Researcher: Which surface of the target, a RelE/ParE family toxin from Actinomycetes, does this nanobody cover?

Target: MYRDWVWWPNDPGRRSRALEEFKDLPKPVRGELLALIRRFLQGESRFKDVKDLGGGIKEIRHRAGNNHYRVLFFIEGEVCVGLTCFYKNQNKTERDDLERARSRRASYG

Starting nanobody: QVQLVESGGGLVQVGGSLRLSCVVSGSNFSFLTIGWYRQAPGKRREMVADISGLGSTRYAGSVKGRFTISRDNAKKTSYLQMNNVKPEDTGVYYCRLGLRSRYWGQGTQVTVSS

This is the structural model for those sequences.
């Protein structure tokens, strides 16, 4: 179980591009992703909803029709840090999205 | 520029109640943890309560069951409801925006008298 979810860079004085990406998603999708986030924090995620991408980066997955929605994040102690959010017309995370998450994680803290 | 302003402090009788407010400006409040800390003279600043962006709360053992933290994201405000106050609750109360952040309010004095 984890205590909290924050959005990179988790700095009140800085613009959070991760949060902006989340807010750009359709309202119903944001609701579903928040529900999945809450389930993950409680240790109640289903096998198919979360994928380990290696290098300490995990992926929460949601599908609405033909659209695939992703939240990439990592765990720091009791806190989960959302790194990037996006949608794709296909069922895979592209290299550019993973590199963005890795770059943001490297700059965290 | 991020600013936090506490209010609602003052003199309160033992066993009484007081409600503190912390108004935040210059930041995206909704997904940031906001917390209340206190400092008595000669003591270190200690956590009293915090509330995450998703609404999860945490309390110091000394205040659990007596204090309640809440937030109103539309008003960018956190509240600390202090009930059944004790002399040990006397101190300056500060709010903090963000985990391990440098963003604090100026503080509001709470004095519990018998």

Modeller: It covers the target's N-terminal strand around Asp4, the loop around Pro12 and neighbouring helices. Every structure and outcome here is computed, not measured. Numbering is sequential along each chain, not an antibody scheme. Each step mutates the parent sequence, the best design so far.

Researcher: Would one expect F31L, in CDR1, to weaken binding?

Modeller: No, comparable binding is expected. Phe31 rests against the target's Trp7 and Leu19. With leucine the pose shifts: it meets Trp5 and Ile37 and forms a backbone hydrogen bond with Trp5, while CDR1 loses contacts with Pro12. Gains and losses seem to cancel, and Phe31 stays.

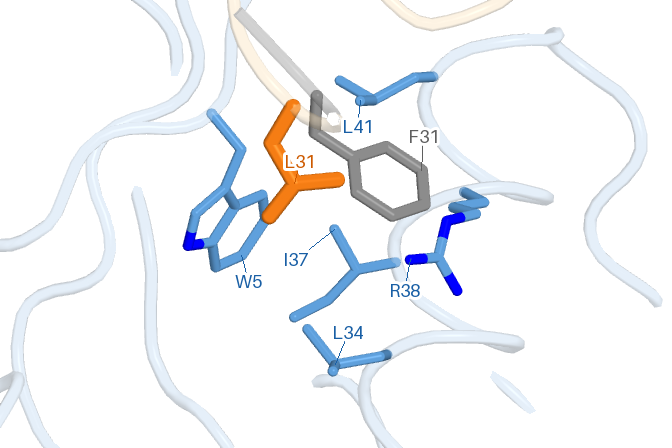
F31L near target Trp5 and Ile37, with the old binder overlaid on the new pose (old side chain gray, new orange, target blue). In every panel, a dashed line is a polar contact in that particular model; the text goes by what most predictions agree on, which may be fewer bonds.

Researcher: Would G98K, in CDR3, change predicted binding?

Modeller: Yes, it becomes far weaker. Gly98 only grazes the target's Pro12, and the lysine variant cannot be placed reliably. There may be no room for a long, charged side chain.

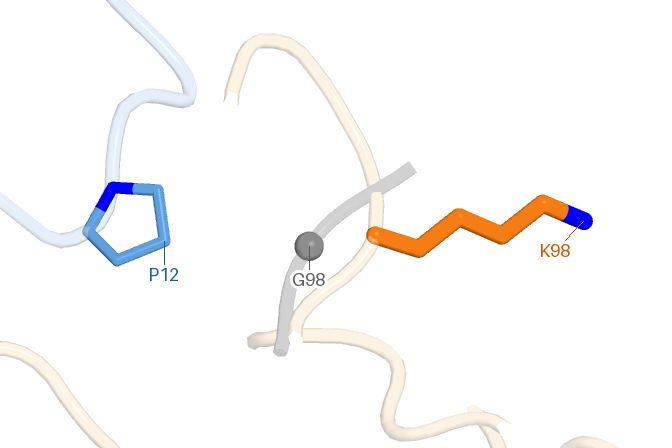
G98K overlaid on the parent's pose, beside target Pro12.

Researcher: Is G53L, in CDR2, a stronger or weaker predicted binder?

Modeller: Neither. Gly53 brushes the target's Asp4, whereas leucine lies against Trp5. Other contacts appear, but the binder's Ser27 loses Pro12, perhaps offsetting them. Glycine stays.

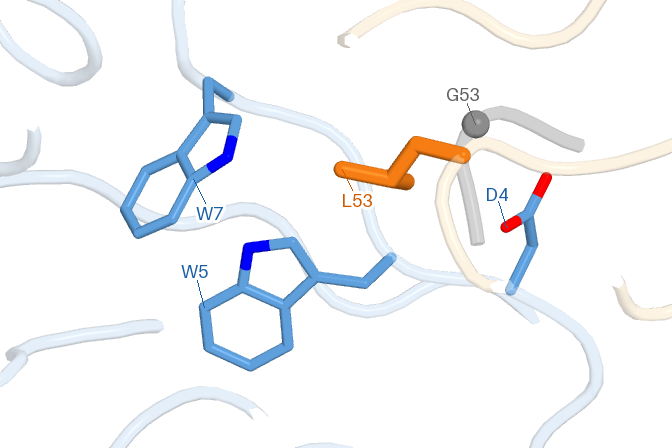
G53L with target Asp4, Trp5 and Trp7.

Researcher: Does S56L, also in CDR2, tighten or loosen the modelled complex?

Modeller: It loosens it. Ser56 skims the target's Arg3. Leucine reaches Leu41 instead, and the binder's Asp50 loses its salt bridge to Arg3. A small polar residue may suit this charged spot better.

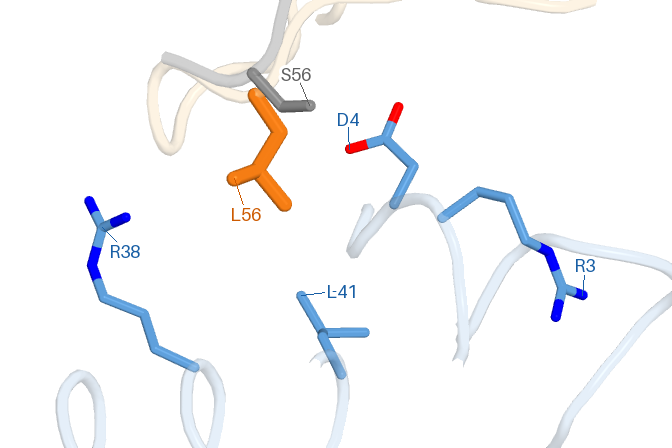
S56L with target Arg3 and Leu41.

Researcher: How is S52K, in the same loop, predicted to fare?

Modeller: Worse. Ser52 lightly touches the target's Arg3 and Asp4. Lysine leans on Asp4 without forming a salt bridge, and its charge may be unwelcome so near Arg3.

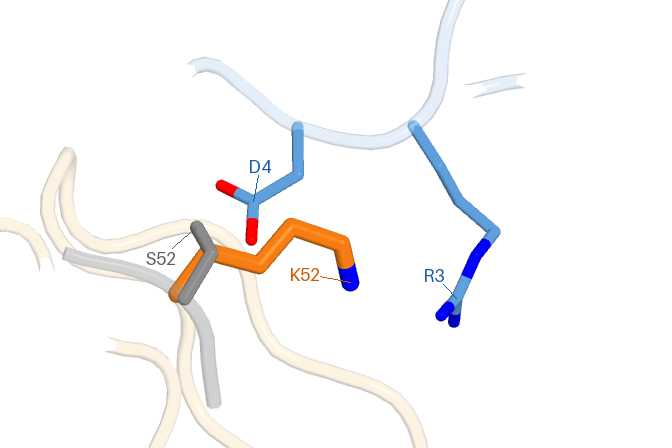
S52K with target Arg3 and Asp4.

Researcher: Is F31R likely to hurt the interaction?

Modeller: Yes, severely, in the prediction. Phenylalanine's fit against the target's Trp7 and Leu19 gives way to no dependable pose. A positive charge probably suits this largely hydrophobic patch poorly.

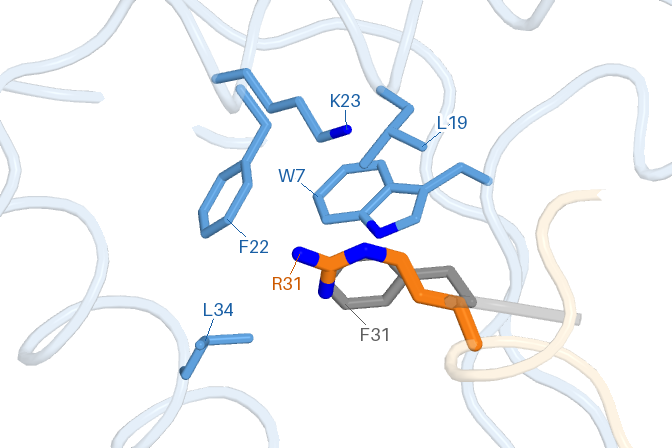
F31R with target Trp7, Leu19 and Lys23.

Researcher: Should we anticipate weaker binding from R58D, in CDR2?

Modeller: Yes, weaker binding is anticipated. Aspartate replaces a like-charge encounter with the target's Arg3 by a salt bridge, which looks attractive. But the binder's Arg100 loses its bridge to the target's Glu76, so a local gain may carry a cost elsewhere.

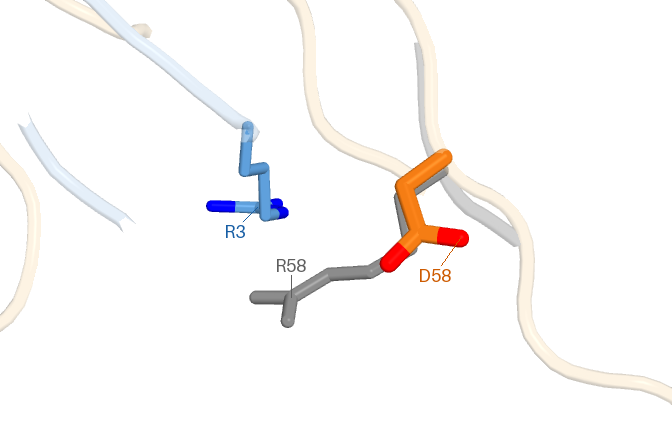
R58D with target Arg3.

Researcher: Would L32Y, in CDR1, make any difference to predicted binding?

Modeller: Yes, it strengthens it. Leu32 contacts only the target's Pro12. Tyrosine keeps that, extends over Asp11 and hydrogen-bonds to its backbone, while the binder's Asn28 and Phe31 pick up Lys23. A ring with a polar tip seems well matched to this loop. L32Y joins the parent sequence.

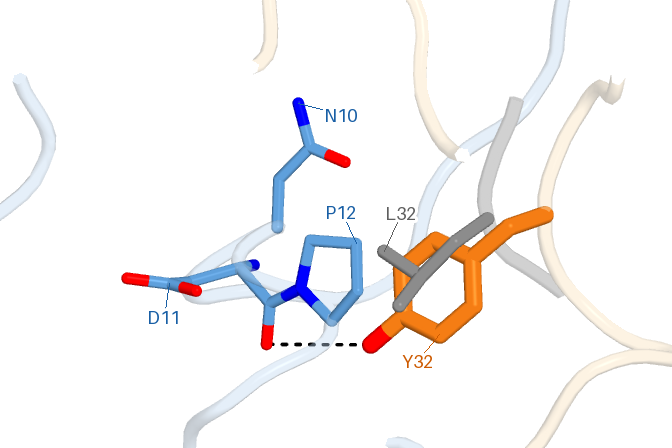
L32Y with target Asn10, Asp11 and Pro12.

Researcher: Which describes F31Y in the model, stronger or weaker?

Modeller: Stronger, and it is carried forward with Tyr32. Both phenylalanine and tyrosine lie against the target's Leu19 and Lys23, so the contacts don't explain the gain.

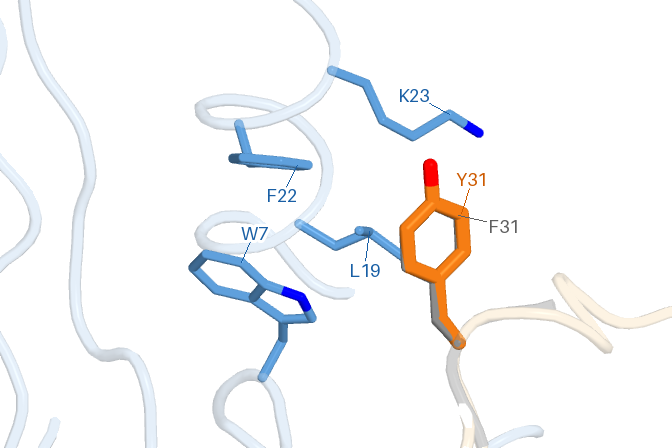
F31Y with target Leu19 and Lys23.

Researcher: Does N28W, in CDR1, tighten or loosen the computed complex?

Modeller: It loosens it. Asn28 touches the target's Leu19 and hydrogen-bonds to Lys23. Tryptophan touches both but gives up that bond, and the bridge from the binder's Asp50 to Arg3 goes too. Bulk apparently cannot replace the polar contact.

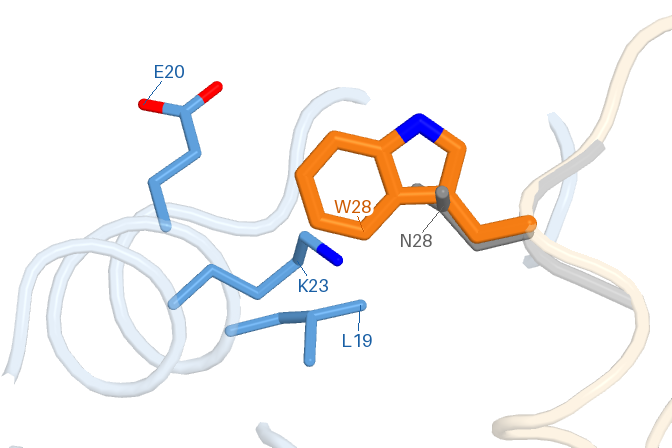
N28W with target Leu19, Glu20 and Lys23.

Researcher: How does D50A, in CDR2, compare in the predictions?

Modeller: About equally. The salt bridge to the target's Arg3 disappears, and alanine finds no lasting partner. In CDR3, Ser101 gains the target's Pro12 while Tyr103 loses Asp11. The bridge looks dispensable, though the parent sequence keeps Asp50.

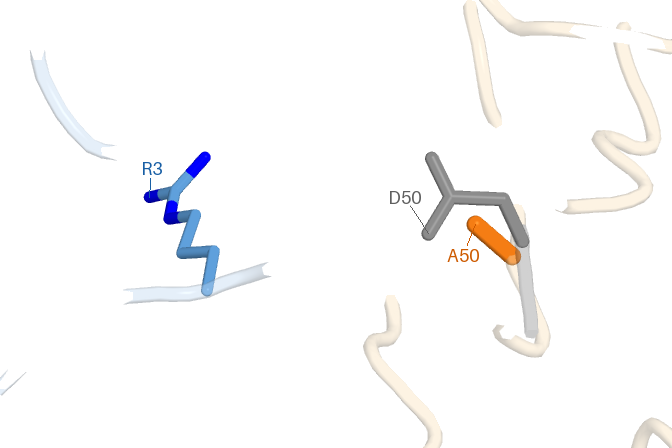
D50A with target Arg3.

Researcher: Is Y31M expected to harm binding?

Modeller: Yes, greatly. Methionine keeps the target's Leu19 but trades Lys23 for Trp7. A flexible chain may be a poor substitute for a flat ring, though the contacts hardly explain so large a drop.

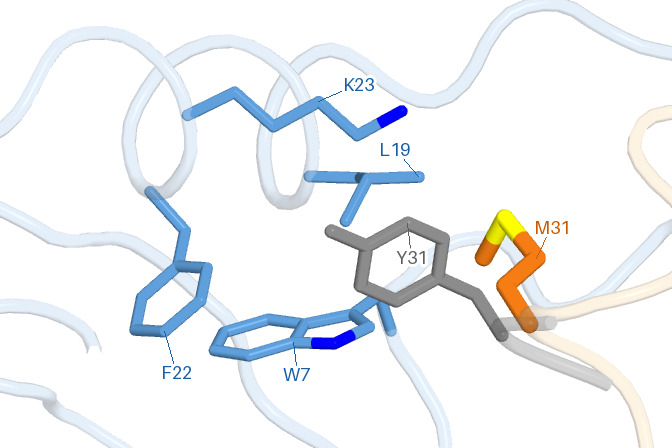
Y31M with target Trp7, Leu19 and Lys23.

Researcher: Would one expect Y31S to bind less well?

Modeller: Yes, weaker binding is expected. Serine scarcely reaches the target's Leu19 and loses Lys23, suggesting that a hydroxyl without the ring is not enough.

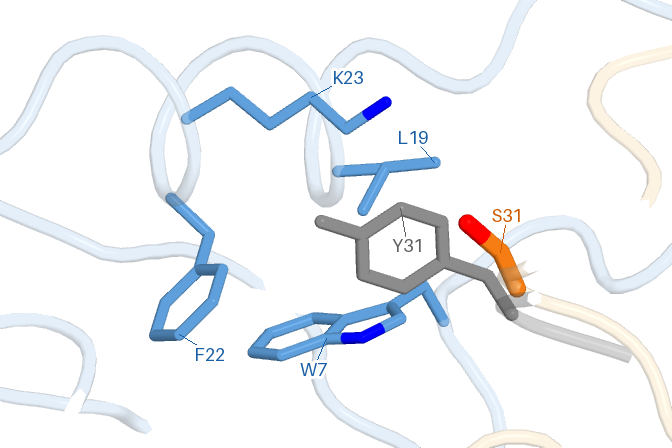
Y31S with target Leu19 and Lys23.

Researcher: Would Y31L alter predicted binding?

Modeller: Yes, it weakens it. Leucine holds the target's Leu19 but not Lys23, and the binder's Leu54 and Leu99 lose side-chain contact with Arg38 and Asp4, respectively. Leucine matched phenylalanine earlier, but in a shifted pose and before either tyrosine was present.

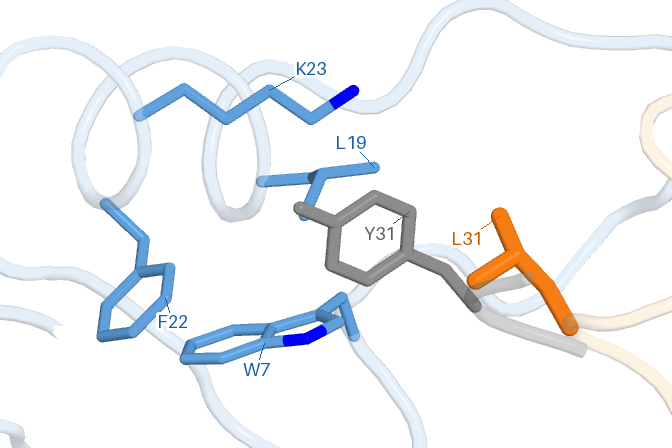
Y31L with target Leu19 and Lys23.

Researcher: Is Y32N predicted to be stronger or weaker?

Modeller: Much weaker. Tyr32 by now spans the target's Asn10, Asp11 and Pro12, while asparagine reaches only Pro12. Polarity alone apparently cannot make up for the ring's coverage.

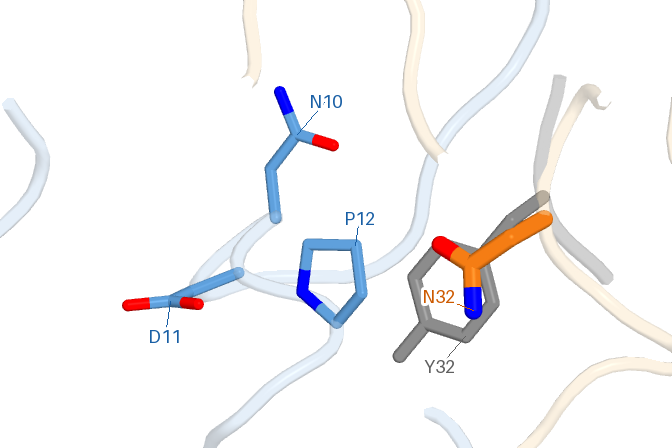
Y32N with target Asn10, Asp11 and Pro12.

Researcher: In the model, does T33K, in CDR1, tighten or loosen the complex?

Modeller: It loosens it. Threonine's hydrogen bond to the target's Asp4 becomes a salt bridge, but the binder's Asp50 loses Arg3 and its Leu99 moves from Asp4 to Val79. The longer side chain probably disturbs its neighbours.

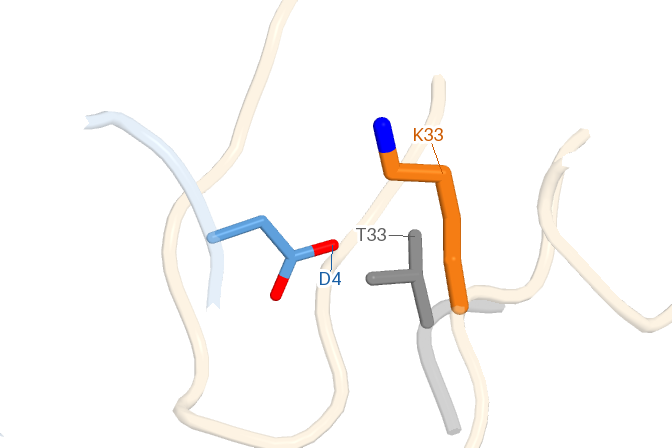
T33K with target Asp4.

Researcher: How does G53S fare in the predictions?

Modeller: Better. Where glycine merely brushes the target's Asp4, serine hydrogen-bonds to it with no other contact changing. A small donor plausibly suits that acidic residue, whereas leucine brought no net gain. G53S enters the parent sequence.

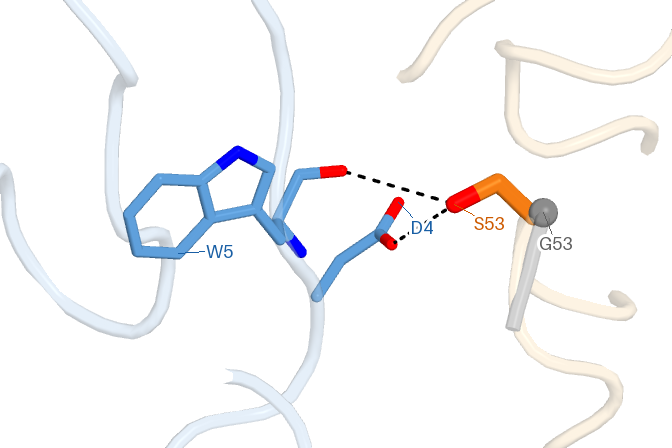
G53S with target Asp4 and Trp5.

Researcher: Is D50K likely to hurt the modelled interaction?

Modeller: Yes. Lysine gives up the bridge to the target's Arg3 and makes no stable contact, and the binder's Ser56 loses its backbone hydrogen bond to Arg3, despite some CDR3 gains. Since alanine was tolerated, lysine's charge or bulk is a likelier cause than the missing bridge.

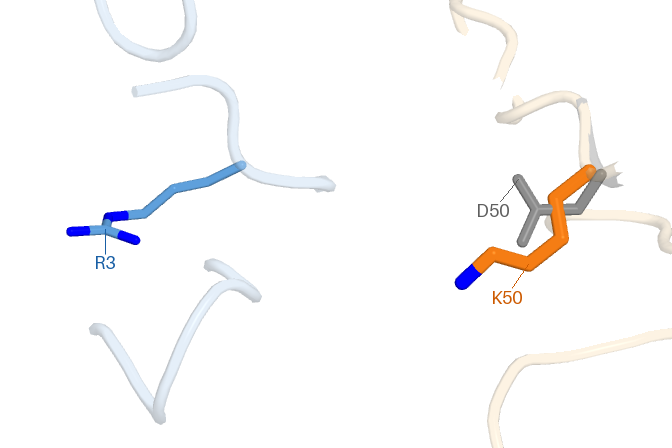
D50K with target Arg3.

Researcher: Would one anticipate weaker binding from L54D, in CDR2?

Modeller: Yes, far weaker binding is anticipated. Leu54 lies along the target's Arg38 and shares a backbone hydrogen bond with it. Aspartate, despite its opposite charge, hardly meets Arg38. Nonpolar contact seems to matter more here.

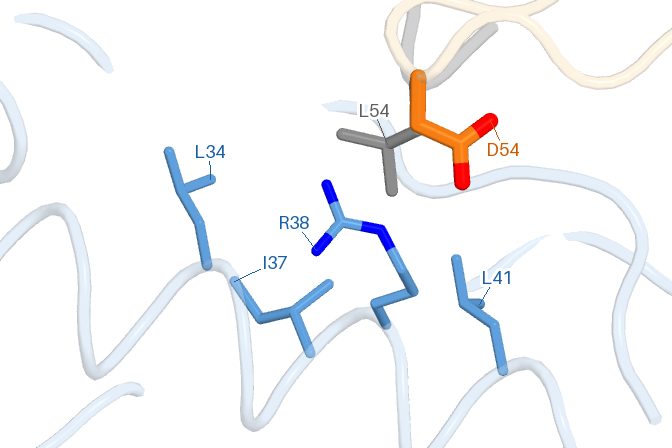
L54D with target Ile37, Arg38 and Leu41.

Researcher: Which design is best overall?

Modeller: The one carrying F31Y, L32Y and G53S. It has a confidently modelled interface and is predicted to bind far better than the starting nanobody.

Final sequence: QVQLVESGGGLVQVGGSLRLSCVVSGSNFSYYTIGWYRQAPGKRREMVADISSLGSTRYAGSVKGRFTISRDNAKKTSYLQMNNVKPEDTGVYYCRLGLRSRYWGQGTQVTVSS

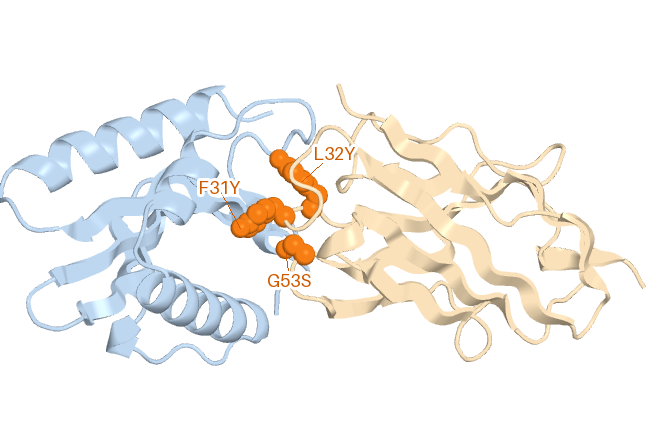
The final complex, target pale blue and binder pale orange, with side chains changed from the start as orange spheres.

Researcher: What does this target want from a binder?

Modeller: The predictions favor tyrosines at binder positions 31 and 32, the first against the target's Leu19 and Lys23, the second across Asn10 to Pro12. The binder's Val2, Ser27, Leu97 and Tyr103 also gather around Pro12. Modest polar side chains are favored for hydrogen bonds: Thr33 and Ser53 to the target's Asp4, Ser56 to Arg3, and Asn28 to Lys23. Binder Leu54 provides a hydrophobic surface for Arg38, and Arg58 ends up salt-bridged to the target's Glu78.

The predictions disfavor replacing either tyrosine with a non-aromatic residue, adding bulk at 28 or 56, and placing lysine at 33, 50, 52 or 98 or aspartate at 54 or 58. On this surface, they reward close fit and hydrogen bonds over simply facing a target charge with its opposite.